# A minibinder against a threonyl-tRNA synthetase editing domain

We start with an 88-residue minibinder resting its first and third helices, and a strand near its C terminus, against a bacterial threonyl-tRNA synthetase editing domain-containing protein. Every structure and outcome here reflects how a predictive model sees the interface, and none comes from an experiment.

The target: MKLLTFYCDRFAYRTEAPSLEGVAPVALDEAVEGAVVAWFHLEAGDAERLGKVTTGAIKHLKWLARKWGTRRIVLHSFAHLAETTAPPEAALAFLERAESRLVKAGYEVHRTAFGHTHRLEMAVPGPSLAKVFKSL

The starting binder: GIVEELVKELRRLIDRILEKSEKNNGKLKIDKKDYKELVELMKKLAEEAKESGEFTPEVKQILILGEVIIAFFFPPDGSHTIKARDSQ

Folding the sequences together gives this model.
């Protein structure tokens, strides 16, 4: 699993169109301020270890959220960080598990529309901890 | 084709940059040589894709990823508005 994580002063997203066959259209036009924003990519083989990668991702995101003094987390599927990609069902299962566990841990969780293209805007401050890459 | 090969070359460069960042405690850092190569490959890819009409979703997304990585090199504060289109 690949994570490219930002701290954003502002992260805005608007749905453009469904990008997966059979996905019900969702309309979002939202902006989140002061958030840890995770661009995540599940790779081939991650479906078979989903519990491990989910736990590792949550640990990493909570660590960054504490560093930035925020309780806001945005989860954004971005399947362009690696050469292989897990089935969409695995990415959706990760998204739902990570959201549920983070909310239970007291985080305000937002997610972009899975299986859609978006227009994204992001403002990222200069410190290196505002942009962190991790392989799980 | 040439567009497909440029995408592969750009992917390999980005993967090297991201791998170096993991060795740097996950903090993204791009040296001047990698920056120049990245900018040149992105420019070539955009030009070839325009000329051939091959602005596929894959081409667009790899160029967006490259622009995101470049933003960490130029302004020390990193405050940029980046428009990105994702595939899922």
């Amino acid at each position: 699993m690949k994570l490219l994580t930002f701290y954003c002063d502002r992260f805005a997203y608007r749905t453009e169109a469904p990008s997966l066959e059979g996905v019900a259209p969702v309309a979002l036009d939202e902006a989140v301020e002061g958030a840890v924003v995770a661009w995540f990519h599940l790779e081939a083989g991650d479906a078979e270890r989903l519990g491990k990668v989910t736990t590792g991702a949550i640990k990493h995101l909570k660590w960054l959220a504490r560093k930035w003094g925020t309780r806001r987390i945005v989860l954004h599927s971005f399947a362009h960080l690696a050469e292989t990609t897990a089935p969409p069902e695995a990415a959706l299962a990760f998204l739902e598990r990570a959201e549920s566990r983070l909310v239970k841990a007291g985080y305000e969780v937002h997610r972009t529309a899975f299986g859609h293209t978006h227009r994204l805007e992001m403002a990222v401050p200069g410190p290196s901890l505002a942009k962190v890459f991790k392989s799980l | 084709g040439i567009v497909e090969e440029l995408v592969k070359e750009l992917r390999r460069l980005i993967d090297r940059i991201l791998e170096k960042s993991e060795k740097n405690n996950g903090k993204l850092k791009i040296d001047k040589k990698d920056y120049k190569e990245l900018v040149e490959l992105m420019k070539k890819l955009a030009e070839e894709a325009k000329e051939s009409g091959e602005f596929t979703p894959e081409v667009k997304q790899i160029l967006i990823l490259g622009e995101v990585i470049i933003a960490f090199f130029f302004p020390p504060d990193g405050s940029h508005t980046i428009k990105a289109r994702d595939s899922q």

The binder's first helix runs past target Glu83, Phe133 and Ser135. Its third helix lays Leu65, Val68 and Phe72 on a largely aromatic surface that includes target Phe6, Trp39 and Phe78, while its strand pairs with the backbone of target Leu120. We compare each mutant with the reference, meaning the best design so far.

## The helices and the strand

We begin with L18V, L65Q and F72W, a mutant far inferior by the score. In the reference, these positions touch target Phe133, Phe78 and Leu81, and Phe6 and Lys131, respectively. The mutant cannot be placed with confidence. Shrinking one hydrophobic group, making another polar and enlarging a third could each spoil the fit.

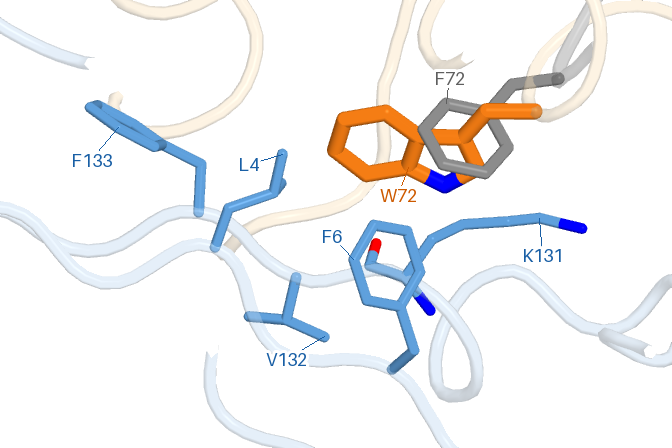
F72W, overlaid on the earlier design's pose near target Phe6, Lys131 and Phe133, with the old side chain gray, the new one orange and target residues blue. In every panel, a dashed line is a polar contact in that particular model; a bond that most other predictions lack is treated as absent in the text.

R11Y, G78E and D86V together prove far superior and become the reference. Tyr11 trades arginine's hydrogen bond to the target His80 backbone for contact along His80 to Glu83. Val86 gives up aspartate's hydrogen bond to target His76, but nestles against Phe78 and Leu120 and pairs with the His118 backbone. Glu78, like the glycine, only grazes the target. Removing a charge from hydrophobic surroundings plausibly helps, though the edits share the credit.

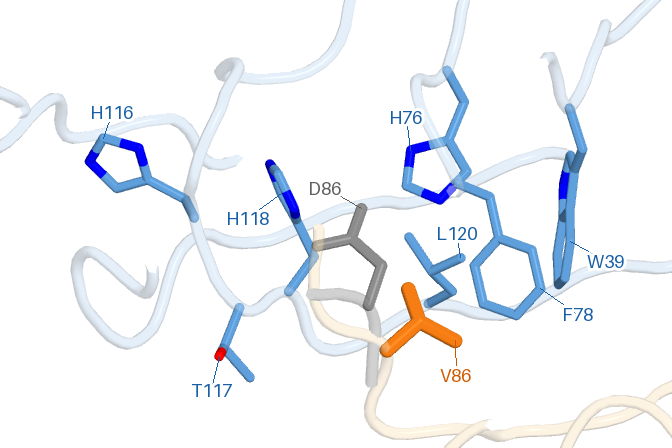
D86V among target Trp39, His76, Phe78, His118 and Leu120.

Now Q61N, which is inferior by the score. Gln61, in the third helix, leans on target His80; asparagine keeps that contact and adds Phe78. The contacts don't explain the loss, although the shorter amide may sit less comfortably.

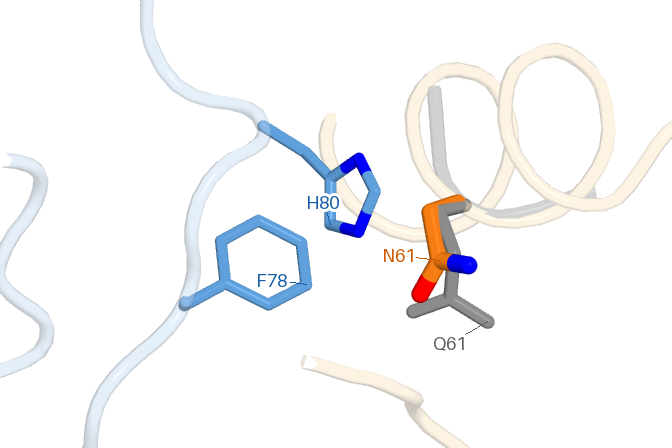
Q61N beside target Phe78 and His80.

Pairing E19D with I82L also gives an inferior mutant. Glu19, in the first helix, forms a salt bridge with target Lys2, while aspartate merely brushes Phe133. Strand position 82 keeps its backbone bond to target Met122. The lost bridge is the visible suspect, but it isn't isolated.

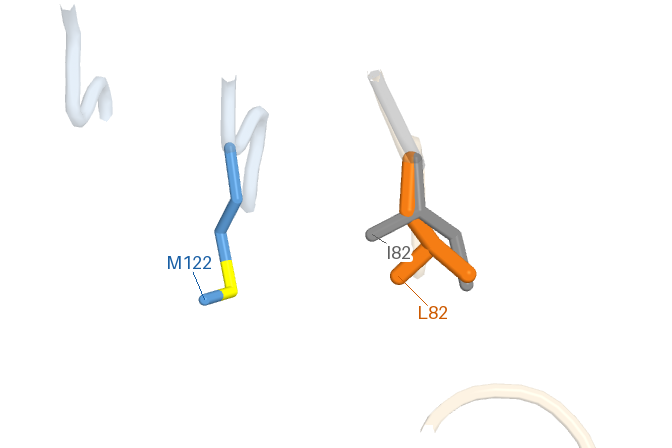
I82L next to target Met122.

Combine Q61N, F73I and R85E, and the result is inferior. Asn61 again touches target Phe78 and His80, and Ile73 loses phenylalanine's contact with Lys131. On the strand, Arg85's salt bridge with target Glu16 becomes a meeting of two negative charges. That looks unfavorable, but Q61N alone already costs something.

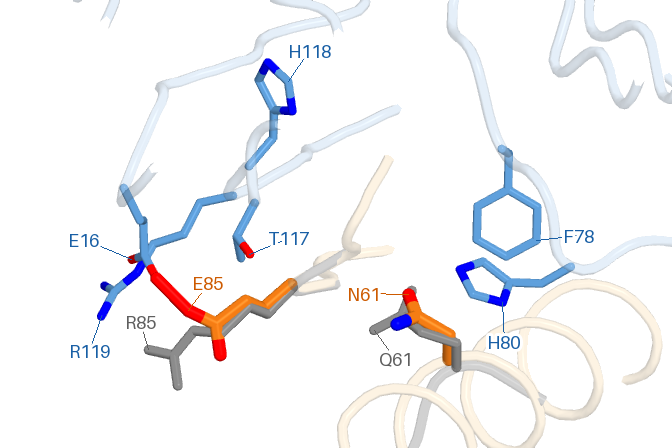
R85E and Q61N with target Glu16, Phe78, His80, Thr117 and Arg119.

## Around target Lys131 and Phe133

E78R comes out about level with the reference, which we keep. Either residue in this binder loop only skims target Val124 to Gly126, with arginine also brushing Lys131. So marginal a position apparently cares little about charge.

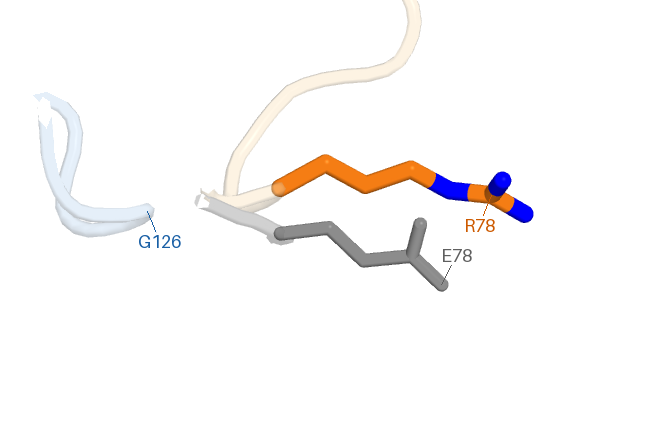
E78R near target Gly126.

F73I by itself makes no appreciable difference and is set aside. Isoleucine loses the contact with target Lys131, and neighboring Phe72 loses its backbone bond to that residue. Meanwhile, binder Gly26 and Leu28 gain backbone bonds to target Phe133 and Lys131, perhaps evening things out.

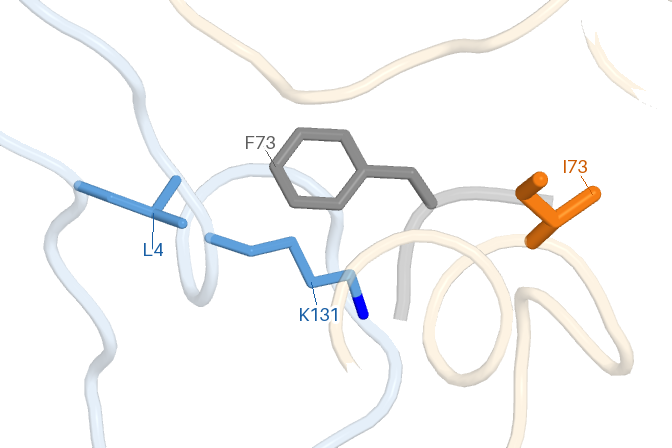
F73I near target Leu4 and Lys131.

With L18F and F72V, we get a superior mutant and a new reference. Leu18 touches only target Phe133, whereas phenylalanine also reaches Lys2, Leu3 and Lys134. Val72 lets go of target Met122 but keeps Phe6, Val124 and the backbone bond to Lys131. Binder Ile17 and Ser21 also meet Phe133. A smaller group on one helix may let the other settle closer, though neither edit is tested alone.

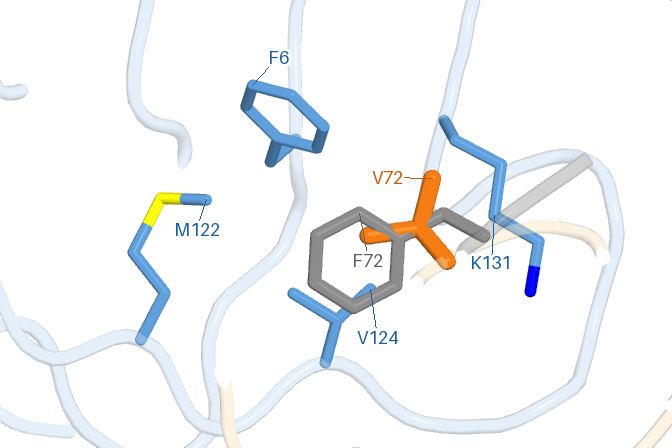
F72V among target Phe6, Met122, Val124 and Lys131.

## The third helix and the C-terminal segment

On this background, Q61N is once more inferior. Asparagine again adds target Phe78 to glutamine's His80 contact. Seeing the same loss twice suggests that the longer side chain fits better.

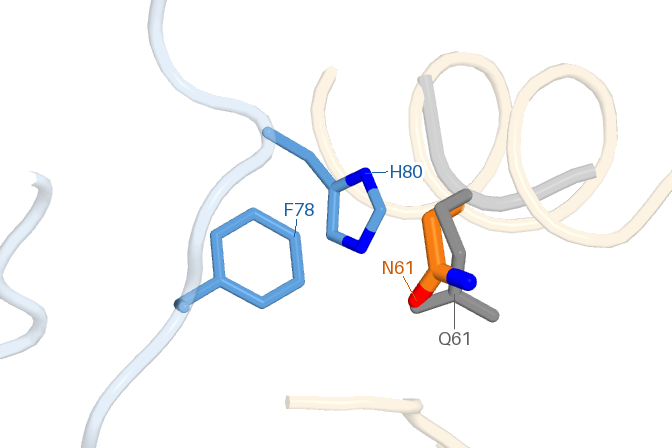
Q61N alongside target Phe78 and His80.

Q61N joined by S79A and V86I is far inferior by the score. Asn61 now hydrogen-bonds to target His80, Ala79 in the loop moves from a glancing approach to contact with Pro125, and Ile86 retains valine's partners, Trp39, Phe78 and Leu120. Nothing here clearly explains so large a drop, though isoleucine might crowd that site.

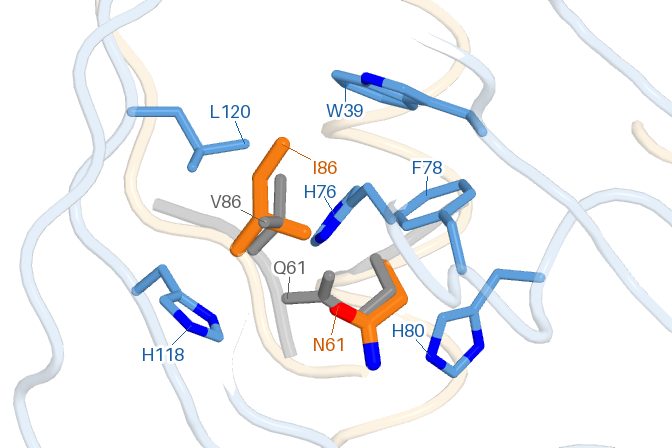
V86I and Q61N with target Trp39, Phe78, His80 and Leu120.

The mutant carrying K8T, E58R and L65I is inferior. Positions 8 and 58 start at the fringe; Thr8 gains a hydrogen bond to target Glu83, which Arg58 only grazes. Ile65 adds target Trp39 to leucine's Phe78 and Leu81. Extra contacts don't guarantee a better design, and isoleucine's branching may suit this helix less well.

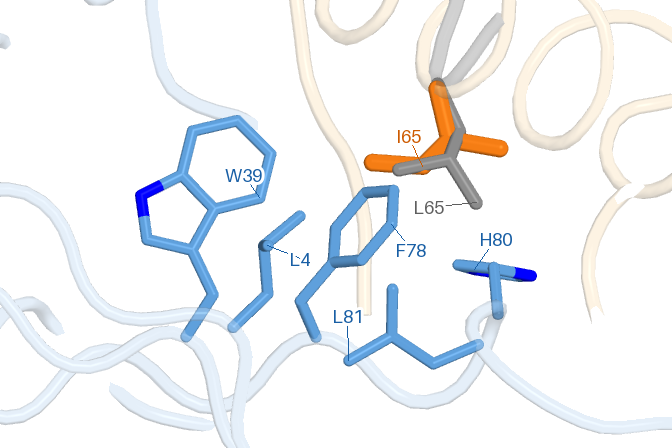
L65I among target Trp39, Phe78 and Leu81.

Take L65N, K83E and S87D: the mutant is far inferior, and no reliable pose emerges. In the reference, Leu65 rests on target Phe78 and Leu81, Lys83 lies against Glu121, and Ser87 hydrogen-bonds to Thr117 and, through its backbone, His80. An amide on a hydrophobic patch and an acid beside a glutamate are both plausible culprits.

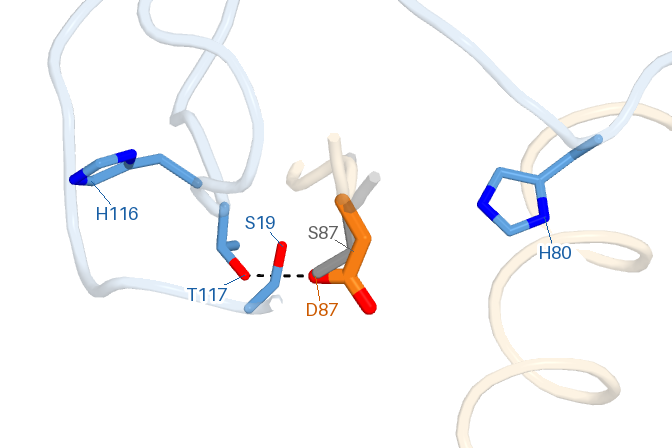
S87D near target Ser19, His80, His116 and Thr117.

## The target's C-terminal stretch and neighboring strand

We return to F73I, and this time it is superior, so we carry it forward. Phe73 touches target Lys131 and Phe133, while isoleucine has no lasting contact. Binder Glu22 and Gly26 engage Phe133 and Lys27 meets Ser128, but inferior mutants show those shifts too, so the contacts leave the gain unexplained. Its value evidently depends on the background, which now includes Phe18 and Val72.

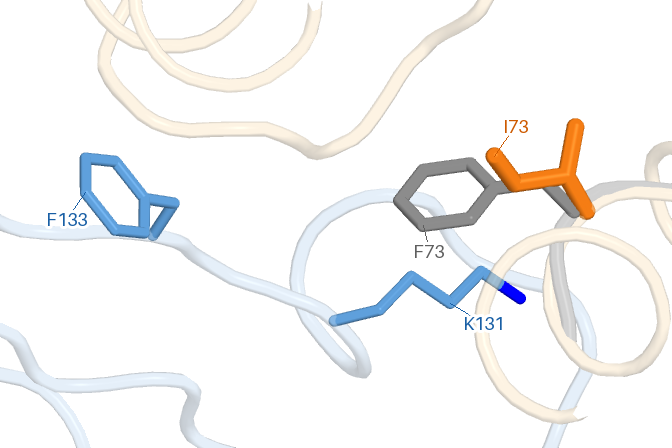
F73I beside target Lys131 and Phe133.

K27R leaves the score essentially unchanged, and lysine stays. In the loop after the first helix, arginine keeps the contact with target Ser128, adds a hydrogen bond to it and reaches Leu129. Either long, positive side chain seems to serve.

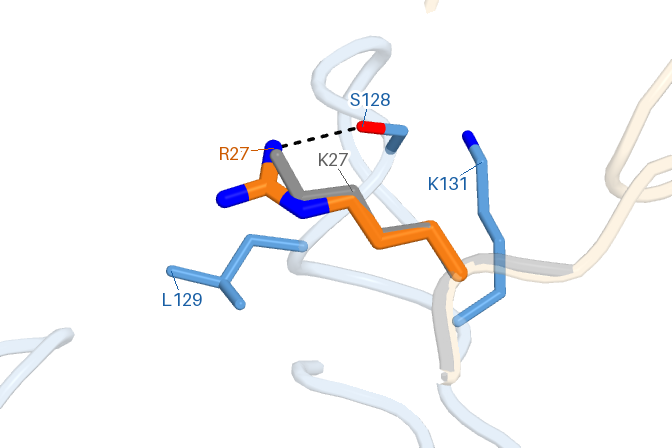
K27R near target Ser128, Leu129 and Lys131.

Next, F18M with A84Q is inferior. Methionine keeps phenylalanine's contact with target Phe133 and adds Lys2, while position 84 retains its backbone bond to Leu120. Binder Glu22, however, no longer lies against Phe133 and Ser135. Losing the rigid ring may matter, or glutamine may burden the strand.

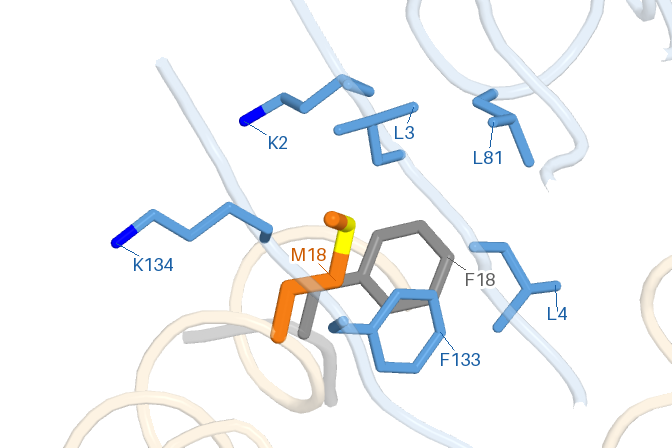
F18M among target Lys2, Leu4, Phe133 and Lys134.

K27F and L28W make a far inferior mutant. Phe27 extends lysine's contact from target Ser128 to Leu129. Trp28 adds Phe133 to leucine's Leu4 and Lys131, but the backbone-to-backbone pairing with Lys131 gives way to a different hydrogen bond. Two aromatics may be too bulky for this loop.

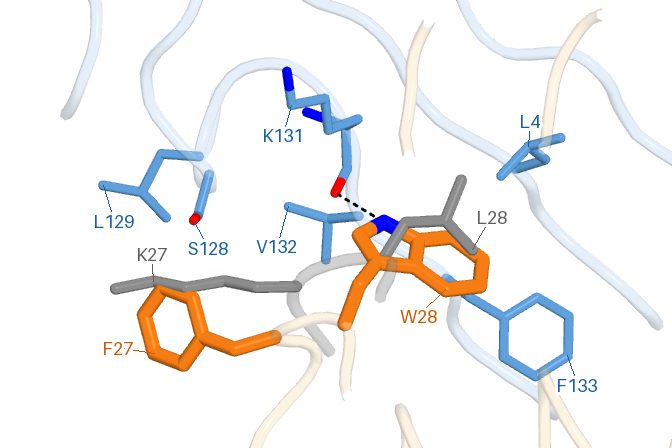
L28W and K27F with target Leu4, Ser128, Leu129, Lys131 and Phe133.

The single edit I82Y is far inferior by the score. Tyrosine preserves the backbone bond to target Met122 and also presses against that residue. Further along, binder Val86 loses Trp39, Ser87 its bond to Thr117, and Gln88 its contact with Leu20. The large ring probably displaces the strand's end.

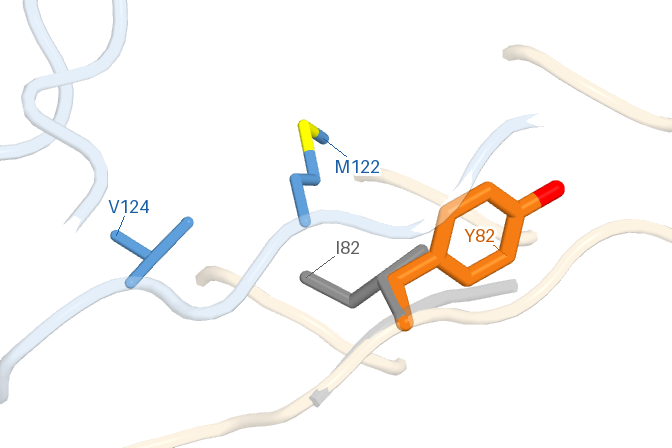
I82Y beside target Met122 and Val124.

For E22I with L28I, the outcome is far inferior. Glu22 touches target Phe133 and Ser135 and hydrogen-bonds to the Ser135 backbone; isoleucine makes no stable contact. Ile28 shifts from target Leu4 toward Val132 and Phe133, losing the backbone bond to Lys131. Both edits remove a hydrogen bond, and either could be responsible.

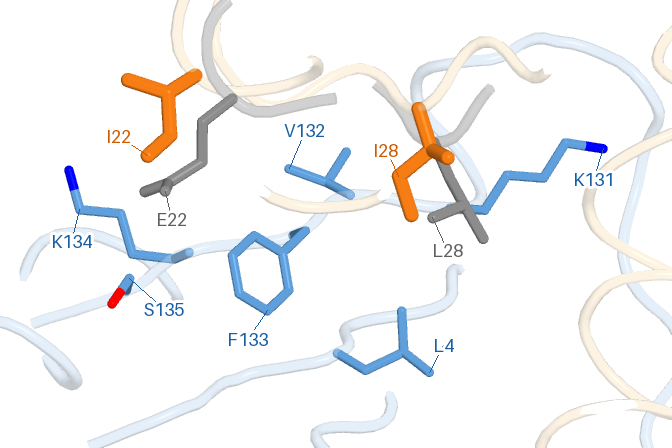
L28I and E22I with target Leu4, Lys131, Phe133 and Ser135.

## What this target wants

The best design carries R11Y, L18F, F72V, F73I, G78E and D86V. It is far superior to the start by the score, and its predicted interface is confident.

Its sequence: GIVEELVKELYRLIDRIFEKSEKNNGKLKIDKKDYKELVELMKKLAEEAKESGEFTPEVKQILILGEVIIAVIFPPDESHTIKARVSQ

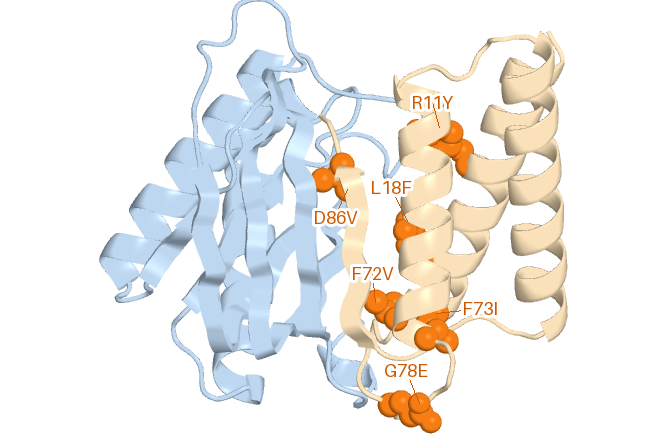
The whole final complex, with the target pale blue, the binder pale orange and side chains that differ from the start as orange spheres.

The predictions favor modest hydrophobic groups on the target's aromatic surface: binder Leu65, Val68, Val72 and Val86 against target Phe6, Trp39 and Phe78. On the first helix, they favor aromatics, with Tyr11 by target Ala82 and Glu83 and Phe18 on Phe133, though both arrive alongside other edits. Glutamine is preferred to asparagine at binder position 61, and isoleucine to phenylalanine at 73 in this setting.

Backbone pairing holds the modelled edges. Binder positions 80, 82, 84 and 86 bond to target Val124, Met122, Leu120 and His118, while Gly26 and Leu28 bond to Phe133 and Lys131. Binder Asp15 and Arg85 complement target Lys2 and Glu16, and Glu22 bonds to Ser135. There is some freedom at binder positions 27 and 78.

The predictions argue against tyrosine at binder position 82 and, less directly, against polar residues at 65, aromatics at 27 and 28, isoleucine at 22 and 28, and acids facing target Glu16 or Glu121. Across these models, fit and preserved backbone pairing appear to matter more than added contacts.